Engineer: The target is a DUF2267 domain-containing protein from a Bacteroidota bacterium: MPLDFEKQAQKGNKFLKDVAEELGNKADTSNAGRMLQAVLHTLRNHLPFEENLKLLSQLPIALKGVYVHEWSPEKKRDISRKRNDFIEEVLRYADGTCLHGFSDIQKGTEAVHAVFKTLKQYISPGEFNKMEAVLPDQLKKLVRESIYSKTLTLNLASKK

The starting design is a 64-residue minibinder: DDDDDLEELIKKLRKKLIKIFKIGIKMAGSKKAKRKIARDFKKVFADVFSGEEAERALEEILNQ

Predicted complex (target, then binder):
Amino acid sequence: MPLDFEKQAQKGNKFLKDVAEELGNKADTSNAGRMLQAVLHTLRNHLPFEENLKLLSQLPIALKGVYVHEWSPEKKRDISRKRNDFIEEVLRYADGTCLHGFSDIQKGTEAVHAVFKTLKQYISPGEFNKMEAVLPDQLKKLVRESIYSKTLTLNLASKK
Amino acid sequence: DDDDDLEELIKKLRKKLIKIFKIGIKMAGSKKAKRKIARDFKKVFADVFSGEEAERALEEILNQ
Repeated sequence: MPLDFEKQAQKGNKFLKDVAEELGNKADTSNAGRMLQAVLHTLRNHLPFEENLKLLSQLPIALKGVYVHEWSPEKKRDISRKRNDFIEEVLRYADGTCLHGFSDIQKGTEAVHAVFKTLKQYISPGEFNKMEAVLPDQLKKLVRESIYSKTLTLNLASKK
Repeated sequence: DDDDDLEELIKKLRKKLIKIFKIGIKMAGSKKAKRKIARDFKKVFADVFSGEEAERALEEILNQ
């Protein structure tokens, strides 16, 4: 087989660590992985089938597996048009509930920012722009907000 | 250990991609759209399927 499993594993791990770094803790890949899956599945629910295939084709192989996990393309999905509804859907995928006000929305927003910022580094500019273009206006704004968001810092020793 | 996990993931991914593409072709509204999906399969997922695997997978997808 021409497949280089070690190199493909390294690419997947790098993507995951990049997300963890954007979340402010490069070492916490468990949380990063949970949020990554949640955001990718929410995004998948908001894209037409062809756009999903194009995005999927540019992901590292391990992330393709995450993207297609539990995917039923024939199931009709209600597309959220509002920013916070999208973020609440992410939170539902991440933990099964969305019961805690500002803290949950902030964590969901941070996850969305981290994943889109990382995606921007991994998929072609043309495909990223096409993905953004098919989203409802508030979600386009959320994607742009994500790209320009600051990388979070690990805040274990400093509080304001 | 990471190599073993990735090999199992790729095996599951191949099976899932075949199912997804079968669904995509079935959902396509025109013969032109079906042909586009089938034509792009091998090029788009060359990192998942080898040449022979891609041919067999495409045959399975089209012979649903």

Where does it sit?

Analyst: Binder helix 1 runs from the target's Phe5, past Ile61 and Val68, to Phe49 and the loop holding Trp71, Pro73 and Glu74. Helix 2 and the following loop meet target Glu50, Leu56, Ser57 and Lys64. All structures and binding effects here are computed, not measured.

Engineer: What happens with I10L, L13V, I20Y and D47E?

Analyst: Predicted binding is far weaker. In the parent sequence, Ile10, Leu13 and Ile20 line helix 1's contact face, with Ile20 nestled among target Phe49, Val68, Trp71 and Pro73. Tyrosine may be too bulky there, but the variant has no reliable placement, so the cause stays open.

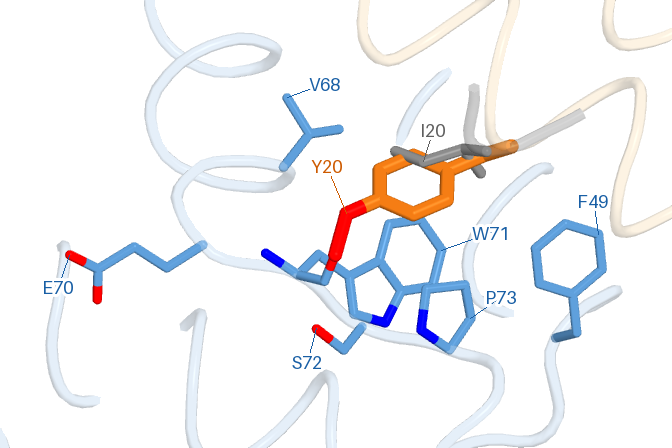
I20Y is shown near target Phe49, Val68, Trp71 and Pro73, with the old side chain gray, the new one orange and target residues blue. Here and below, any dashes link polar atoms that lie close in one sampled model; the text goes by what most predictions agree on, which may be fewer bonds.

Engineer: And D3R, I10V, I23Q and D47I?

Analyst: Predicted affinity falls sharply. Loop residue 47 trades its salt bridge to target Lys64 for contact with Ile61, and Arg3 leaves target Phe5. Val10 and Gln23 still reach the target. The lost charge pair may matter, though it isn't tested alone.

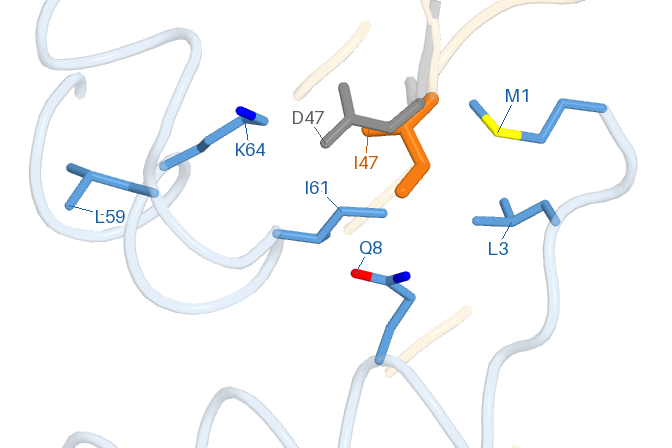
D47I is shown with target Leu59, Ile61 and Lys64.

Engineer: What about V44I with L58I?

Analyst: The pair is computed to be favorable and becomes the parent sequence. On helix 2, Val44 touches only target Ser57, while the longer Ile44 also reaches Leu53 and Leu56, plausibly covering more hydrophobic surface. Binder residue 58, in helix 3, stays off the interface. Elsewhere, binder Asp40 pairs with target Lys54, and binder Lys36 loses its bridge to Glu50.

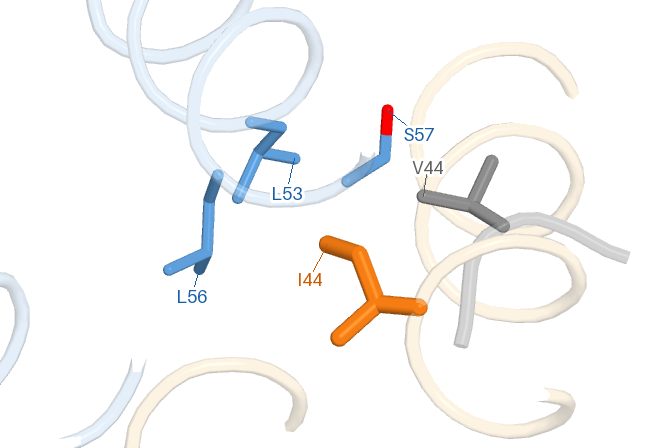
V44I is shown with target Leu53, Leu56 and Ser57.

Engineer: How do E7Q, I20V, I23L and K43T fare?

Analyst: The modelled interaction gets much weaker. The shorter Val20 loses target Val68 and Pro73, and Leu23 loses Glu74, while positions 7 and 43 keep their contacts. This suggests that the far end of helix 1 needs a close fit, beyond being hydrophobic.

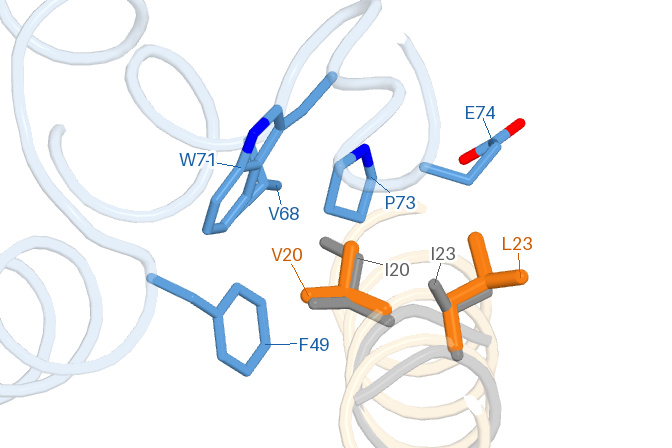
I20V and I23L are shown with target Phe49, Val68, Trp71, Pro73 and Glu74.

Engineer: What do D3F, L6Y, I20R and D47W do?

Analyst: This variant is far less likely to bind, by the model. No dependable pose emerges, so any explanation is tentative. Arg20 would bring charge into a hydrophobic hollow, Trp47 cannot form a salt bridge with target Lys64, and Tyr6 adds bulk near target Phe5.

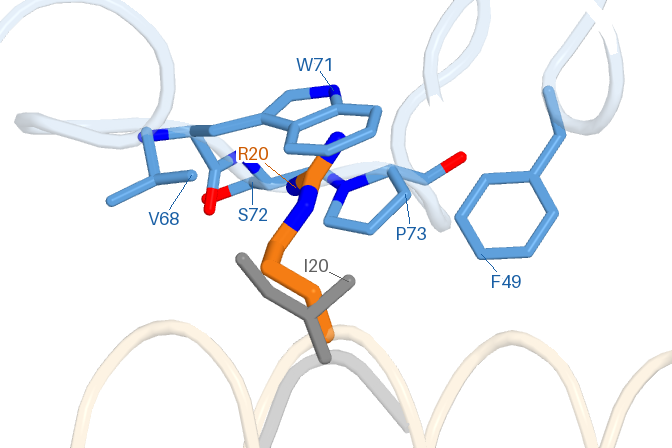
I20R, with the variant overlaid on the parent sequence's pose, is shown among target Phe49, Val68, Trp71 and Pro73.

Engineer: And L13I, I23P, K43G and I44V?

Analyst: Together they are computed to be strongly unfavorable, and the binder's position becomes uncertain. Proline at 23 and glycine at 43 could destabilize the main helices. Val44 also gives up the length that lets isoleucine reach target Leu53 and Leu56.

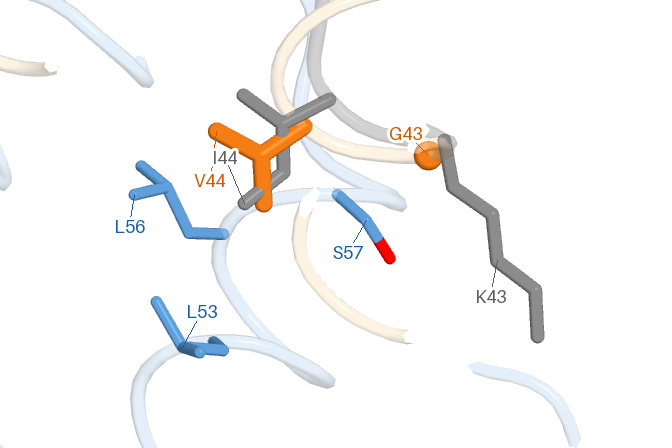
I44V and K43G are shown with target Leu53, Leu56 and Ser57.

Engineer: What comes of I10V, K36R, D40L and G51P?

Analyst: Predicted affinity rises, and all four are carried forward. On helix 2, Arg36 forms a salt bridge with target Glu50, which Lys36 no longer holds. Leu40 gives up aspartate's bridge to target Lys54 but lies against Glu50, Leu53 and Lys54, whose side chains all offer nonpolar carbon. These may outweigh Val10's loss of target Leu3 and Ile61. Pro51 sits away from the target.

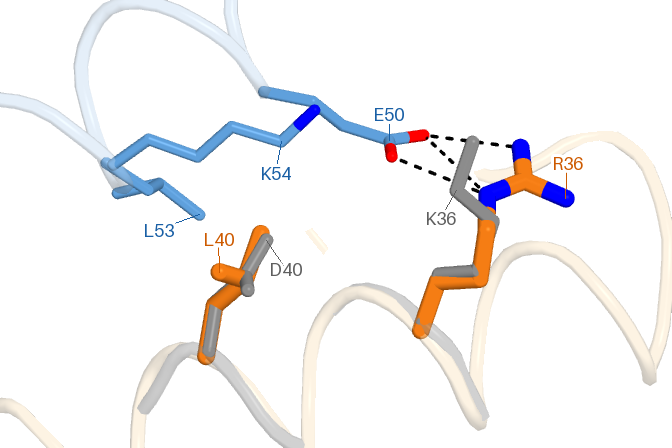
D40L and K36R are shown with target Glu50, Leu53 and Lys54.

Engineer: What about L6P, L9K, K16T and R35E?

Analyst: Predicted binding is essentially unchanged, so the parent sequence stays. Pro6 keeps target Phe5 and Ala9 but drops Gln8 and Ala62. Lys9 leaves target Ile61 and Ala62, and Thr16 loses Trp71, including a hydrogen bond to its backbone. Position 35 remains off the interface. The lost contacts seem dispensable, unless something offsets them.

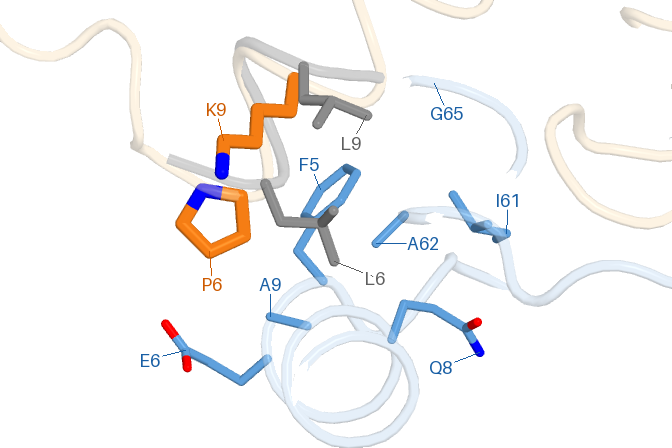
L6P and L9K are shown with target Phe5, Gln8, Ala9, Ile61 and Ala62.

Engineer: And L6P with F21L, V48L and A57I?

Analyst: The modelled interaction gets stronger, making this the parent sequence. Pro6 touches only target Phe5, and proline generally suits a helix's first turn. Leu48 keeps valine's contact with target Ile61, while binder positions 21 and 57 have no lasting partner. The gain may be indirect: binder Leu13 now meets Ile61, binder Ile37 meets Leu53, and Ile44's backbone hydrogen-bonds to target Lys64.

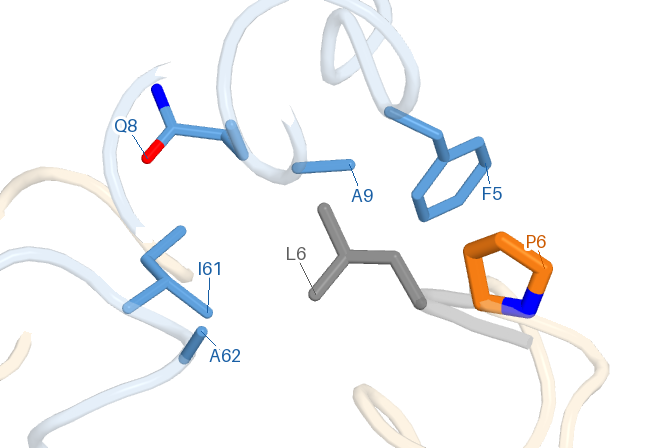
L6P is shown with target Phe5, Gln8, Ala9, Ile61 and Ala62.

Engineer: How do P6Y, V10P, F41W and I44E fare?

Analyst: They make binding much less likely, by the model. Glu44 hydrogen-bonds to target Ser57 but abandons Leu53, Leu56 and Lys64, probably a poor trade beside nonpolar surface. Trp41 loses phenylalanine's contact with Leu53, Tyr6 leaves target Phe5, and Pro10 may distort helix 1.

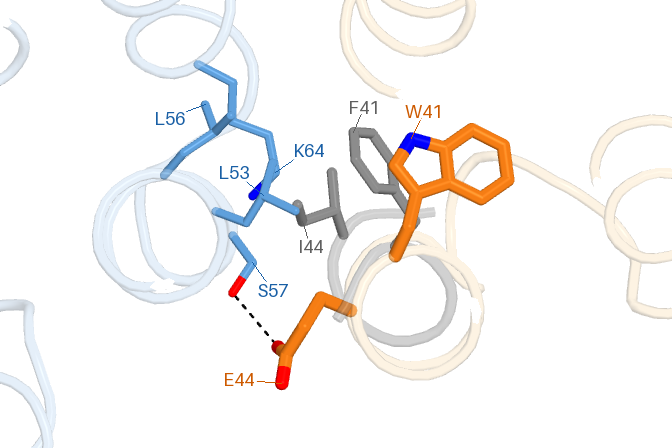
I44E and F41W are shown with target Leu53, Leu56, Ser57 and Lys64.

Engineer: What happens with K16E and I37V?

Analyst: Predicted affinity holds about level, and neither is kept. Glu16 still touches target Val68 but loses the hydrogen bond to Trp71's backbone. Val37, on helix 2, keeps target Phe49 and loses Leu53. As with Thr16, that hydrogen bond appears optional.

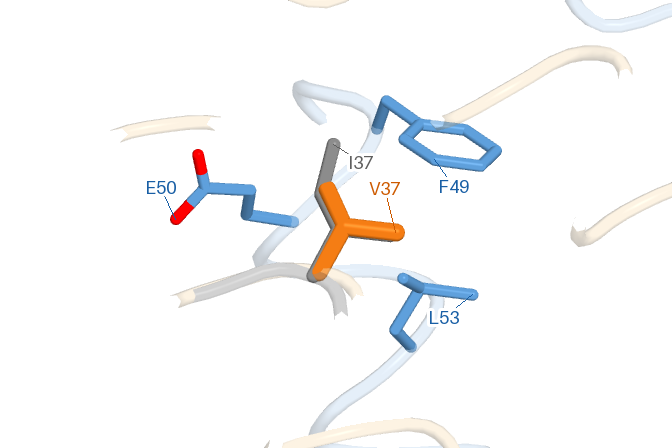
I37V is shown with target Phe49, Glu50 and Leu53.

Engineer: And E7H, K16Y, I23L and L40F?

Analyst: Predicted binding is weaker. His7 leaves target Phe5, and Leu23 again misses Glu74. Tyr16 adds target His69 and hydrogen-bonds to Glu70's backbone instead of Trp71's. Phe40 keeps leucine's partners, so its ring brings no evident benefit. The losses along helix 1 may be responsible.

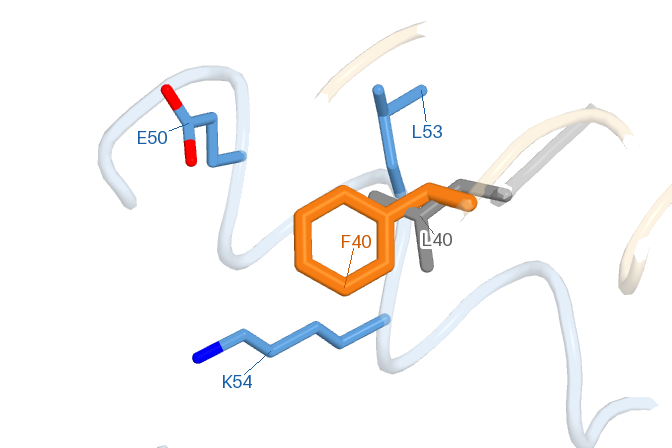
L40F is shown with target Glu50, Leu53 and Lys54.

Engineer: What do K16R, M27W, F41W and I44L do?

Analyst: The modelled interaction gets far weaker, although Arg16 hydrogen-bonds to the backbones of target Val68 and Trp71. Trp27 loses target Pro73, and Trp41 again misses Leu53. Leu44 gains target Lys54 but loses Leu56 and the bond to Lys64, hinting that branching matters at equal size.

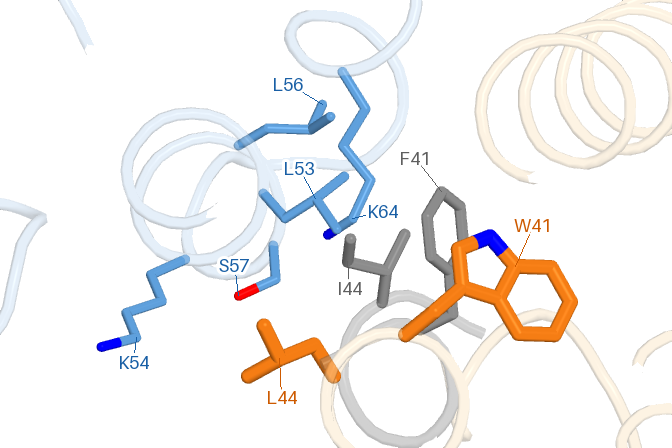
I44L and F41W are shown with target Leu53, Lys54, Leu56, Ser57 and Lys64.

Engineer: What about P6A, F41Y, K43E and L48K?

Analyst: Predicted affinity falls steeply. Like tryptophan, Tyr41 fails to hold target Leu53, and binder Ile37 and Ile44 lose Leu53 and Leu56 respectively, suggesting that helix 2 sits differently. Lys48 reaches target Leu3 and Ile61 but puts a charge beside them. Contacts at positions 6 and 43 stay the same.

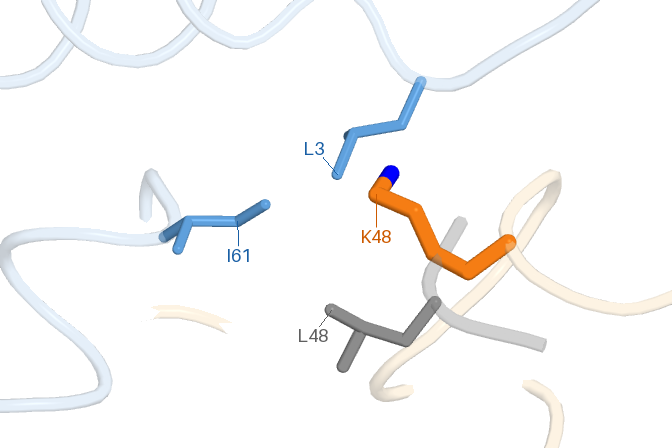
L48K is shown with target Leu3 and Ile61, with the old binder overlaid on the new pose.

Engineer: And R14K with I44F?

Analyst: That pair is computed to be unfavorable. Phe44 keeps only target Ser57, losing Leu53, Leu56 and the bond to Lys64, so the ring probably fits poorly. Binder Phe45 picks up those leucines, but Ile37 and Leu40 lose Leu53. On helix 1, Lys14 gives up only a glancing contact with target Leu3.

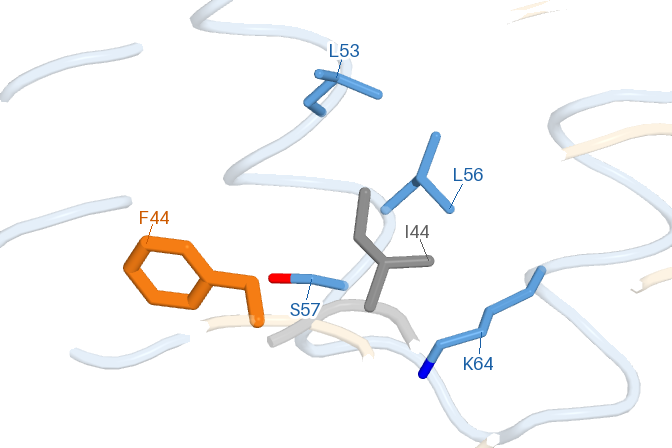
I44F is shown with target Leu53, Leu56, Ser57 and Lys64.

Engineer: How do L13E, I23H, M27E and L48I fare?

Analyst: The variant is less likely to bind, by the model. Glu27 loses target Pro73 and Glu74, perhaps repelled by the latter. Glu13 adds target Gly65 but places a charge against Ile61, with no salt bridge to Lys64. His23 adds target Phe49, and Ile48 keeps Ile61, so reaching new partners doesn't ensure a gain.

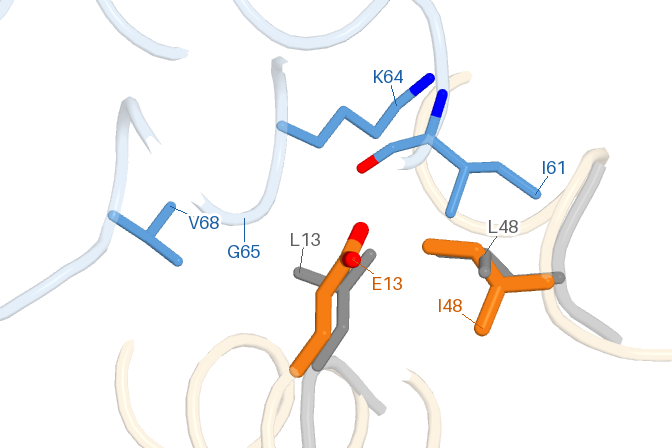
L13E and L48I are shown with target Ile61, Lys64, Gly65 and Val68.

Engineer: Which design is best overall?

Analyst: The one carrying L6P, I10V, F21L, K36R, D40L, V44I, V48L, G51P, A57I and L58I. Its predicted binding is far stronger than the starting design's, and its interface is confidently modelled.

Its sequence is: DDDDDPEELVKKLRKKLIKILKIGIKMAGSKKAKRRIARLFKKIFADLFSPEEAERIIEEILNQ

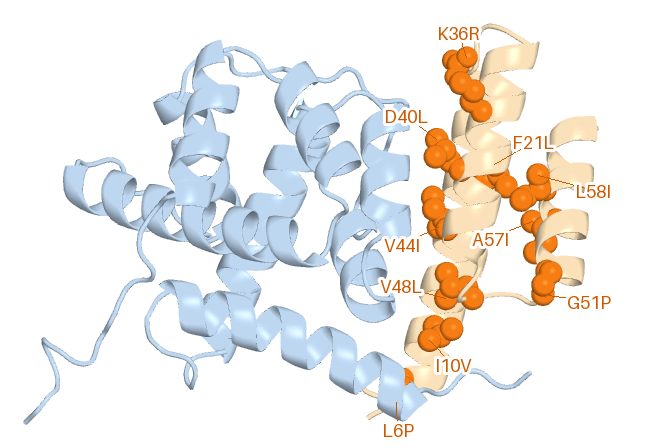
The whole final complex shows the target in pale blue and the binder in pale orange, with side chains that differ from the start as orange spheres.

Engineer: So what does this target want from a binder?

Analyst: The predictions favor closely fitted hydrophobic side chains with salt bridges alongside, though these lessons come from grouped changes. On binder helix 2, they favor isoleucine at 44 against target Leu53, Leu56 and Ser57, with Leu40 and Phe41 also covering Leu53. On helix 1, they favor Ile20 among target Phe49, Val68, Trp71 and Pro73, and Ile23 and Met27 against Pro73 and Glu74. Binder Leu13 and Leu48 cover target Ile61, while compact Pro6 and Val10 suffice at Phe5. Binder Arg36 and Asp47 supply the charges opposite target Glu50 and Lys64.

Binder positions 16 and 37 appear more forgiving. The predictions argue against charges at 13, 20, 27, 44 or 48, larger rings at 41, an aromatic at 20 or 44, and proline or glycine within the contacting helices beyond their first turn.